# A minibinder against CutA, one step at a time

Let's begin with a tryptophan. It sits on a strand of our target, the divalent-cation tolerance protein CutA from a Candidatus Aenigmatarchaeota archaeon, and several side chains of a 78-residue minibinder gather around its broad ring. Every structure and outcome here is computed, with no affinity measurement behind it.

The target sequence: MPKMLMVYITFPSKKDAEKIAKMLIERKIAACCNIFSIKSLYWWGGKIENTKEVVMIVKTLKSKANNLINFIKNNHPYTVPFIGVINVEVNKEYFKWAKNTLK

The starting binder: GEEERILRRLPPEPVRARAKREAREGELPPVLAYHVERVADRLERGDSPAAILADLSPEQRRAVARYARRAMRKIYGQ

The predicted pose of the binder on its target:
Amino acid sequence: MPKMLMVYITFPSKKDAEKIAKMLIERKIAACCNIFSIKSLYWWGGKIENTKEVVMIVKTLKSKANNLINFIKNNHPYTVPFIGVINVEVNKEYFKWAKNTLK
Amino acid sequence: GEEERILRRLPPEPVRARAKREAREGELPPVLAYHVERVADRLERGDSPAAILADLSPEQRRAVARYARRAMRKIYGQ
């Protein structure tokens, strides 16, 4: 099965995620962006805090990884964004569509 | 309330700069740094503390206020 990337990125709001997703798609850096709301739990000041966040999963090709990472670093609203790269095997029909879309 | 009083006294630029530095140094969770920085930005624009707090969840308000109190103590030397 051909391989692609799923890149997991967190944002402070859906509006921020959607703005960046549109730019990634327009620039042919992302084939598709999945966007969904989450609750994040994290340590701060000796306590477990929580907040709302939004996840964007970018589905793209390995050849786009550097452009994607650099774009996020330069345009993300966080000073230190989380950018998690996951290698995945995908069905051939989806891979073909993604390759054609990102030409 | 107390959160509103804290924001009324918050020096925007020094607090924002500290949050950015502490996030880069791995001392502050990135999402909390973002909310602190945004609160500072809005205060600089003249948004009221009440309006700013209304856009935050109770949990976000408490975390931001706790951070701001600690930061102001260090900035003011207390």
């Amino acid at each position: 099965m051909p391989k692609m990337l799923m890149v997991y990125i967190t944002f402070p709001s859906k509006k921020d995620a959607e703005k960046i997703a549109k730019m990634l798609i327009e620039r042919k850096i992302a084939a598709c962006c999945n966007i969904f709301s989450i609750k994040s739990l994290y340590w701060w000041g000796g306590k477990i805090e929580n907040t709302k966040e939004v996840v964007m999963i970018v589905k793209t090709l390995k050849s786009k990884a550097n452009n994607l990472i650099n774009f996020i670093k330069n345009n993300h609203p966080y000073t230190v964004p989380f950018i998690g790269v996951i290698n995945v095997e995908v069905n051939k029909e989806y891979f073909k569509w993604a390759k054609n879309t990102l030409k | 309330g107390e959160e509103e009083r804290i924001l009324r006294r918050l020096p925007p630029e020094p607090v924002r700069a500290r949050a950015k530095r502490e996030a880069r140094e791995g001392e502050l969770p990135p999402v909390l740094a973002y909310h602190v920085e945004r609160v500072a930005d809005r205060l600089e624009r003249g948004d009221s503390p009440a309006a700013i707090l209304a856009d935050l969840s109770p949990e976000q308000r408490r975390a931001v206020a706790r951070y701001a109190r600690r930061a102001m103590r260090k900035i003011y030397g207390q």

That tryptophan is the target's Trp44. Beside it lie Tyr42 and a polar stretch from Glu49 to Glu53, while target loops supply Pro12 and Pro77 to Val80. Every mutation is in the binder, and each step is compared with the parent sequence, our best design so far.

## Lys20 to Thr

Lys20, in helix 2, only grazes target Thr79. Predicted affinity is essentially unchanged, so the parent stays. Threonine grazes the same residue, and binder Ala23 settles against it too. This position seems peripheral.

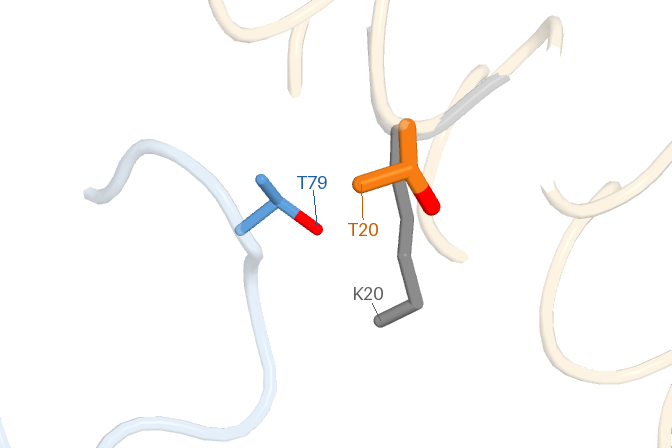
Lys20 to Thr beside Thr79, with the old side chain gray, the new one orange and target residues blue. Here and below, any dashes link polar atoms that lie close in one sampled model; the description keeps to bonds found in a majority of the models.

## Pro30 to Trp, Val31 to Arg, Leu32 to Tyr

At the start of helix 3, Pro30 touches target Val80, Val31 nestles among Tyr42, Thr51, Glu53 and Tyr78, and Leu32 meets Trp44. The variant is predicted to bind far worse and is dropped. It has no reliable placement on the target; three larger side chains may simply overfill a close fit.

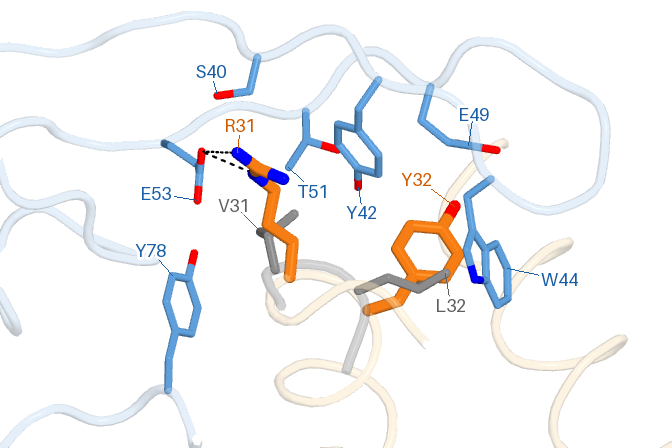
Val31 to Arg and Leu32 to Tyr, with target Tyr42, Trp44, Thr51, Glu53 and Tyr78.

## Ala23 to Glu

Ala23, in helix 2, brushes target Val80. Expected affinity holds about level, and we keep the parent. The glutamate hydrogen-bonds to Thr79 and to the backbone of Thr79 and Val80, but binder Glu37 loses its own bond to Thr79. Gain and loss may cancel.

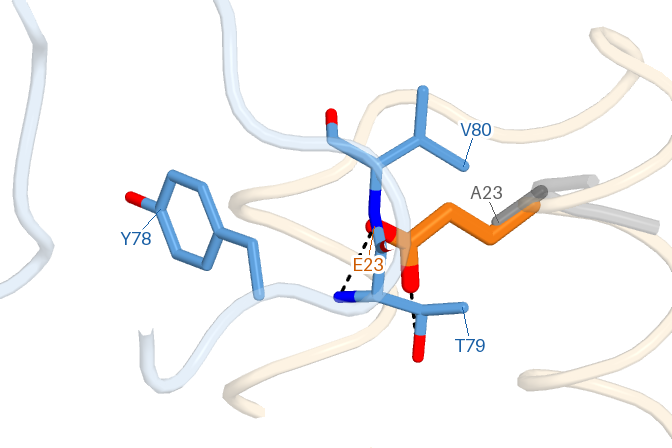
Ala23 to Glu, with target Tyr78, Thr79 and Val80.

## Tyr34 to Arg, Glu37 to Arg, Val39 to Leu

In helix 3, Tyr34 lies against target Pro12, Pro77 and Tyr78, Glu37 hydrogen-bonds to Thr79, and Val39 has no regular partner. Predicted affinity falls steeply, and the parent stands. No dependable binding arrangement emerges. Arginine may be a poor match for that cluster of rings, though we cannot single out one mutation.

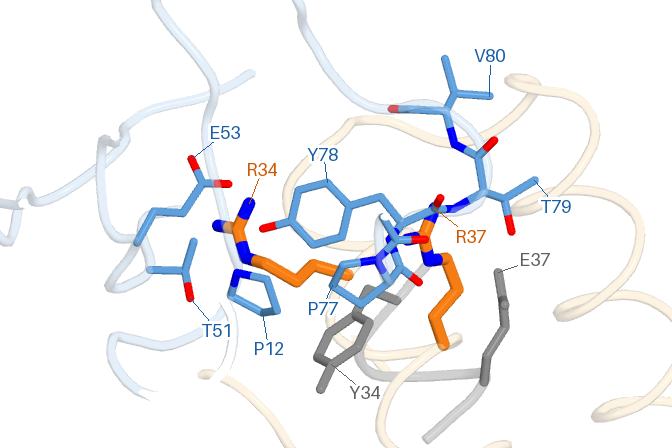
Tyr34 to Arg and Glu37 to Arg, overlaid on the parent's pose near target Pro12 and Pro77 to Val80.

## Lys20 to Glu, Leu32 to Phe, Arg66 to Tyr

Lys20 skims target Thr79, and Leu32 touches Trp44. Arg66, in helix 5, bonds to the target's Gly45 backbone and forms a salt bridge with Glu49, close to the like-charged Lys47. This combination is expected to reduce affinity, so we leave it. Glu20 remains marginal and both new rings meet Trp44, but the arginine's polar links vanish, as does binder Gln60's bond to Thr51. Ring contact apparently fails to compensate.

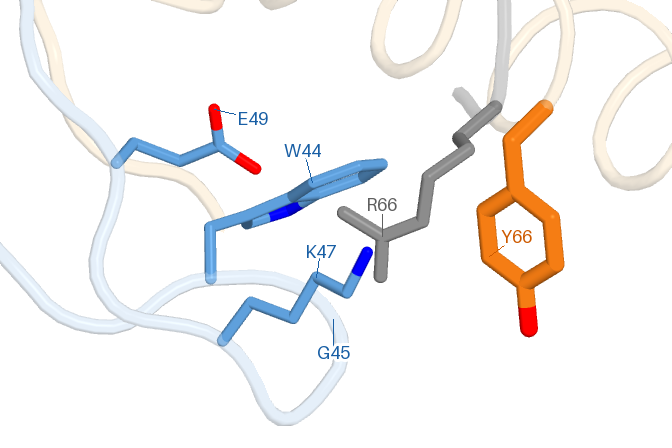
Arg66 to Tyr, with target Trp44, Gly45, Lys47 and Glu49.

## Ala63 to Gln

Ala63, in helix 5, scarcely reaches target Tyr42, Trp44 and Glu49. The mutation is expected to enhance affinity, and this becomes the parent. Glutamine rests against Glu49 and hydrogen-bonds to Tyr42 and the Asn50 backbone. Its length and its amide, which both donates and accepts hydrogen bonds, likely outweigh the loss of binder Arg66's salt bridge.

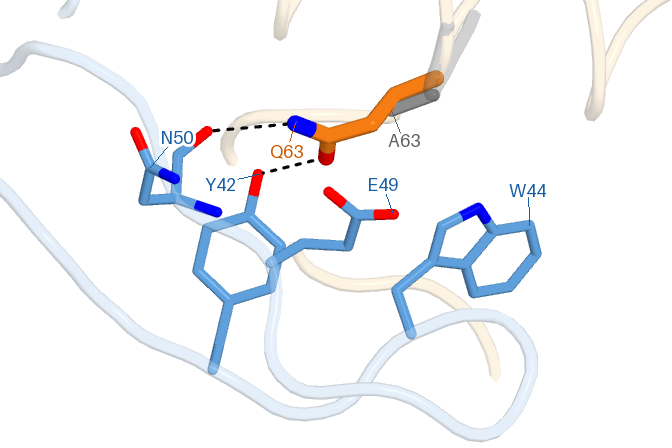
Ala63 to Gln, with target Tyr42, Trp44, Glu49 and Asn50.

## Glu37 to Ser

Glu37 reaches from helix 3 to hydrogen-bond with target Thr79. With serine, the design is predicted to bind worse, so glutamate stays. Serine makes no lasting contact, presumably because it is too short to span the gap.

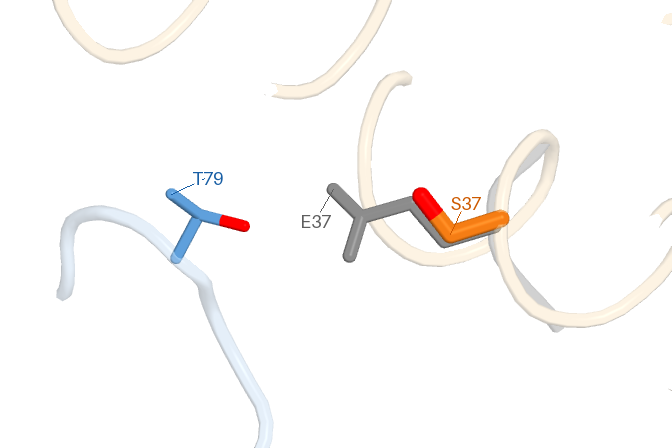
Glu37 to Ser, with target Thr79.

## Glu27 to Ala, Tyr34 to Ile, Glu59 to Asp

Glu27, in a loop, has no consistent partner. Tyr34 covers target Pro12, Pro77 and Tyr78, and Glu59, in helix 5, now only brushes Asn50. Predicted affinity drops sharply, and we discard the variant. Isoleucine keeps tyrosine's partners, and the other two new residues touch only lightly. Binder Arg38 gains a salt bridge to target Asp16, but Gln60 loses its bond to Thr51, and Gln63 bonds to Glu49 instead of Tyr42. Those shifts, or the missing ring, may be responsible.

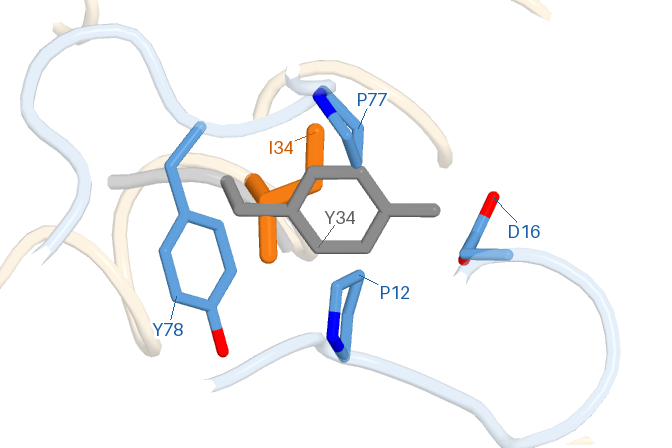
Tyr34 to Ile, with target Pro12, Asp16, Pro77 and Tyr78.

## Arg24 to Trp, Pro30 to Trp, Gln63 to Tyr

Arg24, in helix 2, leans on target Thr79, Pro30 touches Val80, and Gln63 bonds to Tyr42 and Asn50. The result is predicted to bind much worse, leaving the parent in place. Both tryptophans contact Thr79 and Val80, and Tyr63 meets Thr51, but the hydrogen bonds from binder positions 37, 60 and 63 all disappear. Bulk probably displaces well-aimed polar groups.

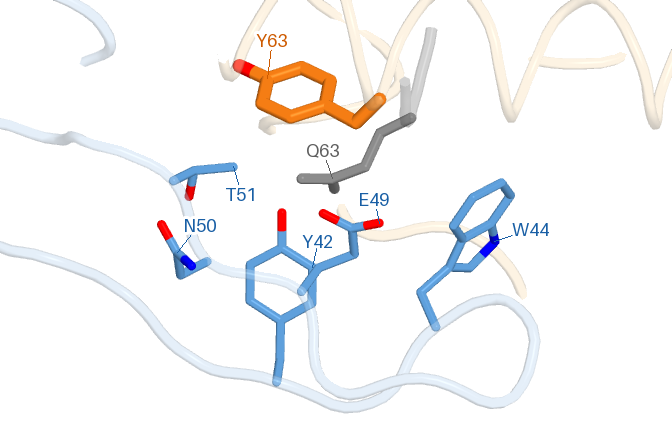
Gln63 to Tyr, with target Tyr42, Trp44 and Glu49 to Thr51.

## Lys20 to Ala, Arg24 to Glu, Tyr34 to His

Lys20 and Arg24 meet target Thr79, the first only faintly, while Tyr34 sits against Pro12, Pro77 and Tyr78. Expected affinity falls a long way, and the parent remains. The binder's position becomes uncertain. Histidine's smaller, more polar ring could be at fault, but so could the charge reversal at 24.

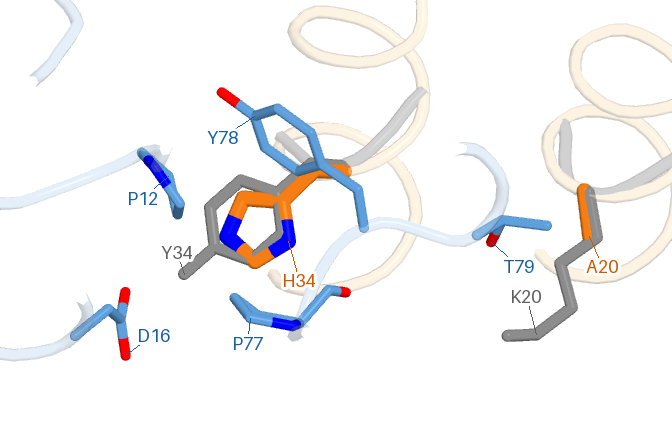
Tyr34 to His and Lys20 to Ala, with target Pro12 and Pro77 to Thr79.

## Leu28 to Val, Val31 to Pro, Gln60 to Glu

Leu28, in a loop, touches target Trp44. Val31 contacts Tyr42, Thr51, Glu53 and Tyr78, and Gln60, in helix 5, bonds to Thr51. Predicted affinity rises, and we carry all three forward. Val28 eases off Trp44, and Pro31 retains only Thr51 and Glu53. Glu60, however, keeps the Thr51 bond, presses against that residue and adds a bond to the Lys52 backbone. That may explain the gain, or proline may steady the start of helix 3.

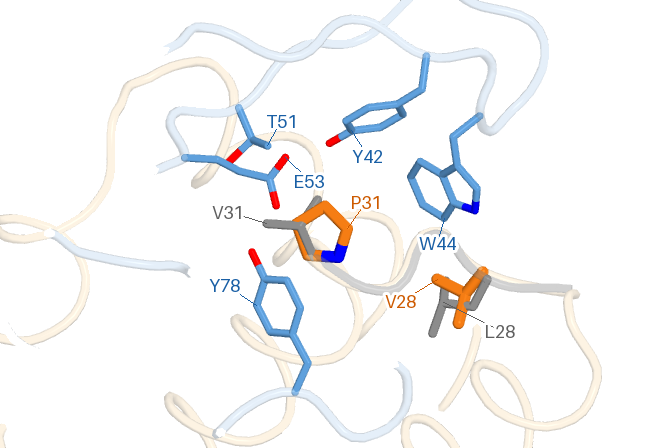
Val31 to Pro and Leu28 to Val, with target Tyr42, Trp44, Thr51, Glu53 and Tyr78.

## Arg9 to Gln, Val39 to Ala, Ser57 to Thr

Arg9 in helix 1 and Val39 in helix 3 make no sustained target contact, while Ser57, in a loop, grazes target Lys52. This variant is predicted to bind better and takes over as parent. Gln9 and Ala39 remain off the interface, and Thr57 sits more firmly against Lys52. Its extra methyl plausibly helps, though effects within the binder could contribute.

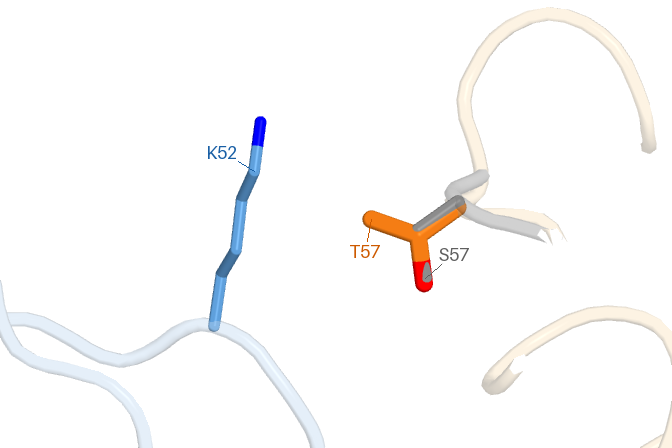
Ser57 to Thr, with target Lys52.

## Gln63 to Ala

Gln63 now touches target Tyr42, Trp44 and Glu49, and bonds to Tyr42 and the Asn50 backbone. Restoring alanine is expected to reduce affinity, so we keep glutamine. Alanine contacts only Glu49. Binder Glu60 also loses its bond to Thr51, and Arg62 its salt bridge to Glu49, suggesting that glutamine helps position its neighbors.

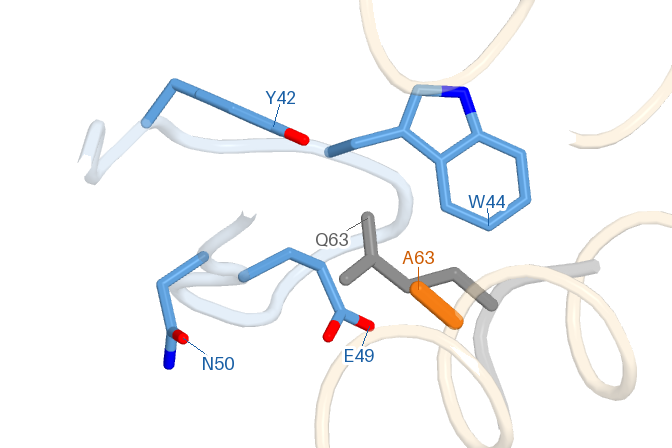
Gln63 to Ala, with target Tyr42, Trp44, Glu49 and Asn50.

## Lys20 to Tyr, Tyr34 to Glu, Glu59 to Val

Lys20 lightly touches target Thr79, Tyr34 rests on Pro12, Pro77 and Tyr78, and Glu59 lies against Asn50. Predicted affinity plunges, and the parent is retained. No trustworthy model of the complex results. A negative charge among those rings is a likely cost, although the other mutations may share the blame.

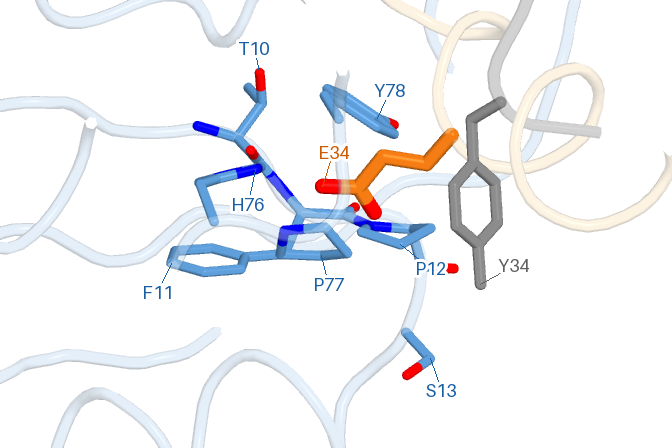
Tyr34 to Glu, overlaid on the parent's pose near target Pro12, Pro77 and Tyr78.

## Pro29 to Met, Pro31 to Ile, Tyr34 to Leu

Pro29, in the loop before helix 3, contacts target Tyr42 and Trp44. Pro31 meets Thr51 and Glu53, and Tyr34 has its usual partners. The design is predicted to bind far worse and is set aside. Leu34 keeps those partners and Ile31 adds Pro12 and Tyr78, but Met29 loses Trp44, and binder Gln63 draws back from Tyr42 and Trp44. Proline's rigidity and tyrosine's flat shape may matter more than added hydrophobic contact.

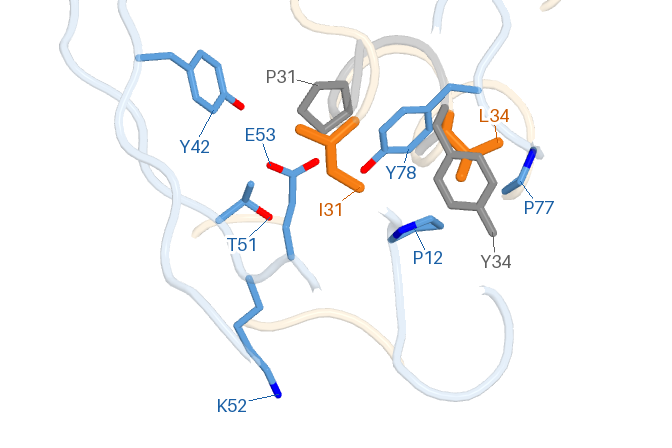
Pro31 to Ile and Tyr34 to Leu, with target Pro12, Thr51, Glu53, Pro77 and Tyr78.

## Ala23 to Val, Glu60 to Ala, Gln63 to Arg

Ala23 touches target Thr79, Glu60 bonds to Thr51 and the Lys52 backbone, and Gln63 bonds to Tyr42 and the Asn50 backbone. These mutations are expected to reduce affinity greatly, and are not kept. Val23 adds Val80, and Arg63 forms a salt bridge with Glu49 as binder Arg62 loses its own. Both Ala60 and Arg63 lack their predecessors' hydrogen bonds, which is probably the main cost.

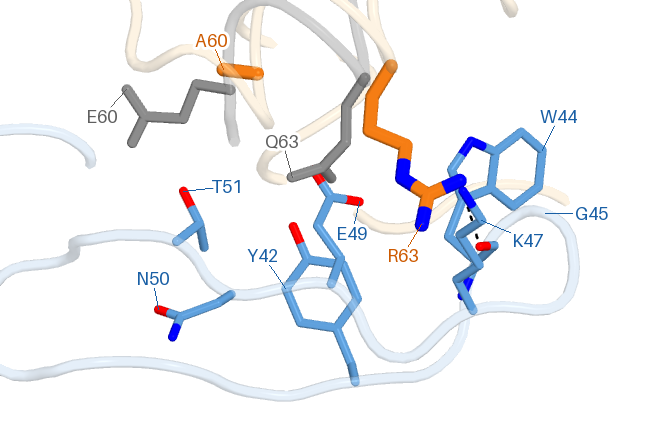
Gln63 to Arg and Glu60 to Ala, with target Tyr42, Trp44 and Glu49 to Thr51.

## What this target wants

The best design overall carries Arg9 to Gln, Leu28 to Val, Val31 to Pro, Val39 to Ala, Ser57 to Thr, Gln60 to Glu and Ala63 to Gln. It is predicted to bind far better than the start, with a confidently modelled interface.

Its sequence: GEEERILRQLPPEPVRARAKREAREGEVPPPLAYHVERAADRLERGDSPAAILADLTPEERRQVARYARRAMRKIYGQ

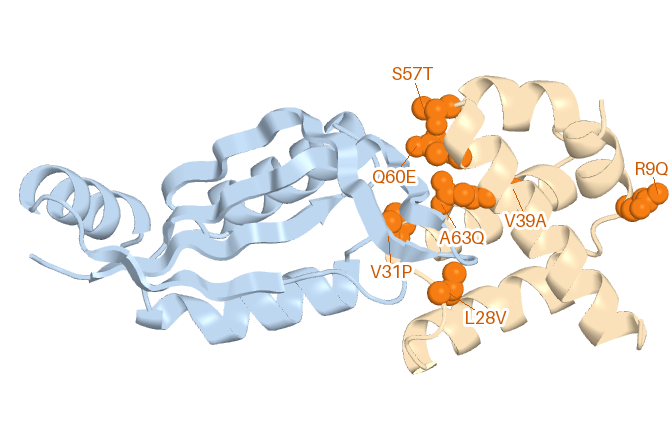
The final complex, with the target pale blue, the binder pale orange and side chains that differ from the start as orange spheres.

The predictions favor nonpolar cover for target Trp44, supplied by binder Pro29, Leu32 and Tyr67, and compact residues at 30 and 31. They favor tyrosine at 34 against target Pro12, Pro77 and Tyr78: every variant replacing it fares far worse, though each carries other mutations.

They also favor polar side chains with enough reach. Single mutations support binder Gln63, bonding to target Tyr42 and Asn50, and Glu37, bonding to Thr79. With less direct evidence, Glu60 suits target Thr51 and Lys52, Thr57 suits Lys52, and Arg66 suits the Gly45 backbone.

The models argue against crowding the start of helix 3, putting charge at 34, shortening 37 or 63, and trading hydrogen bonds for bulk.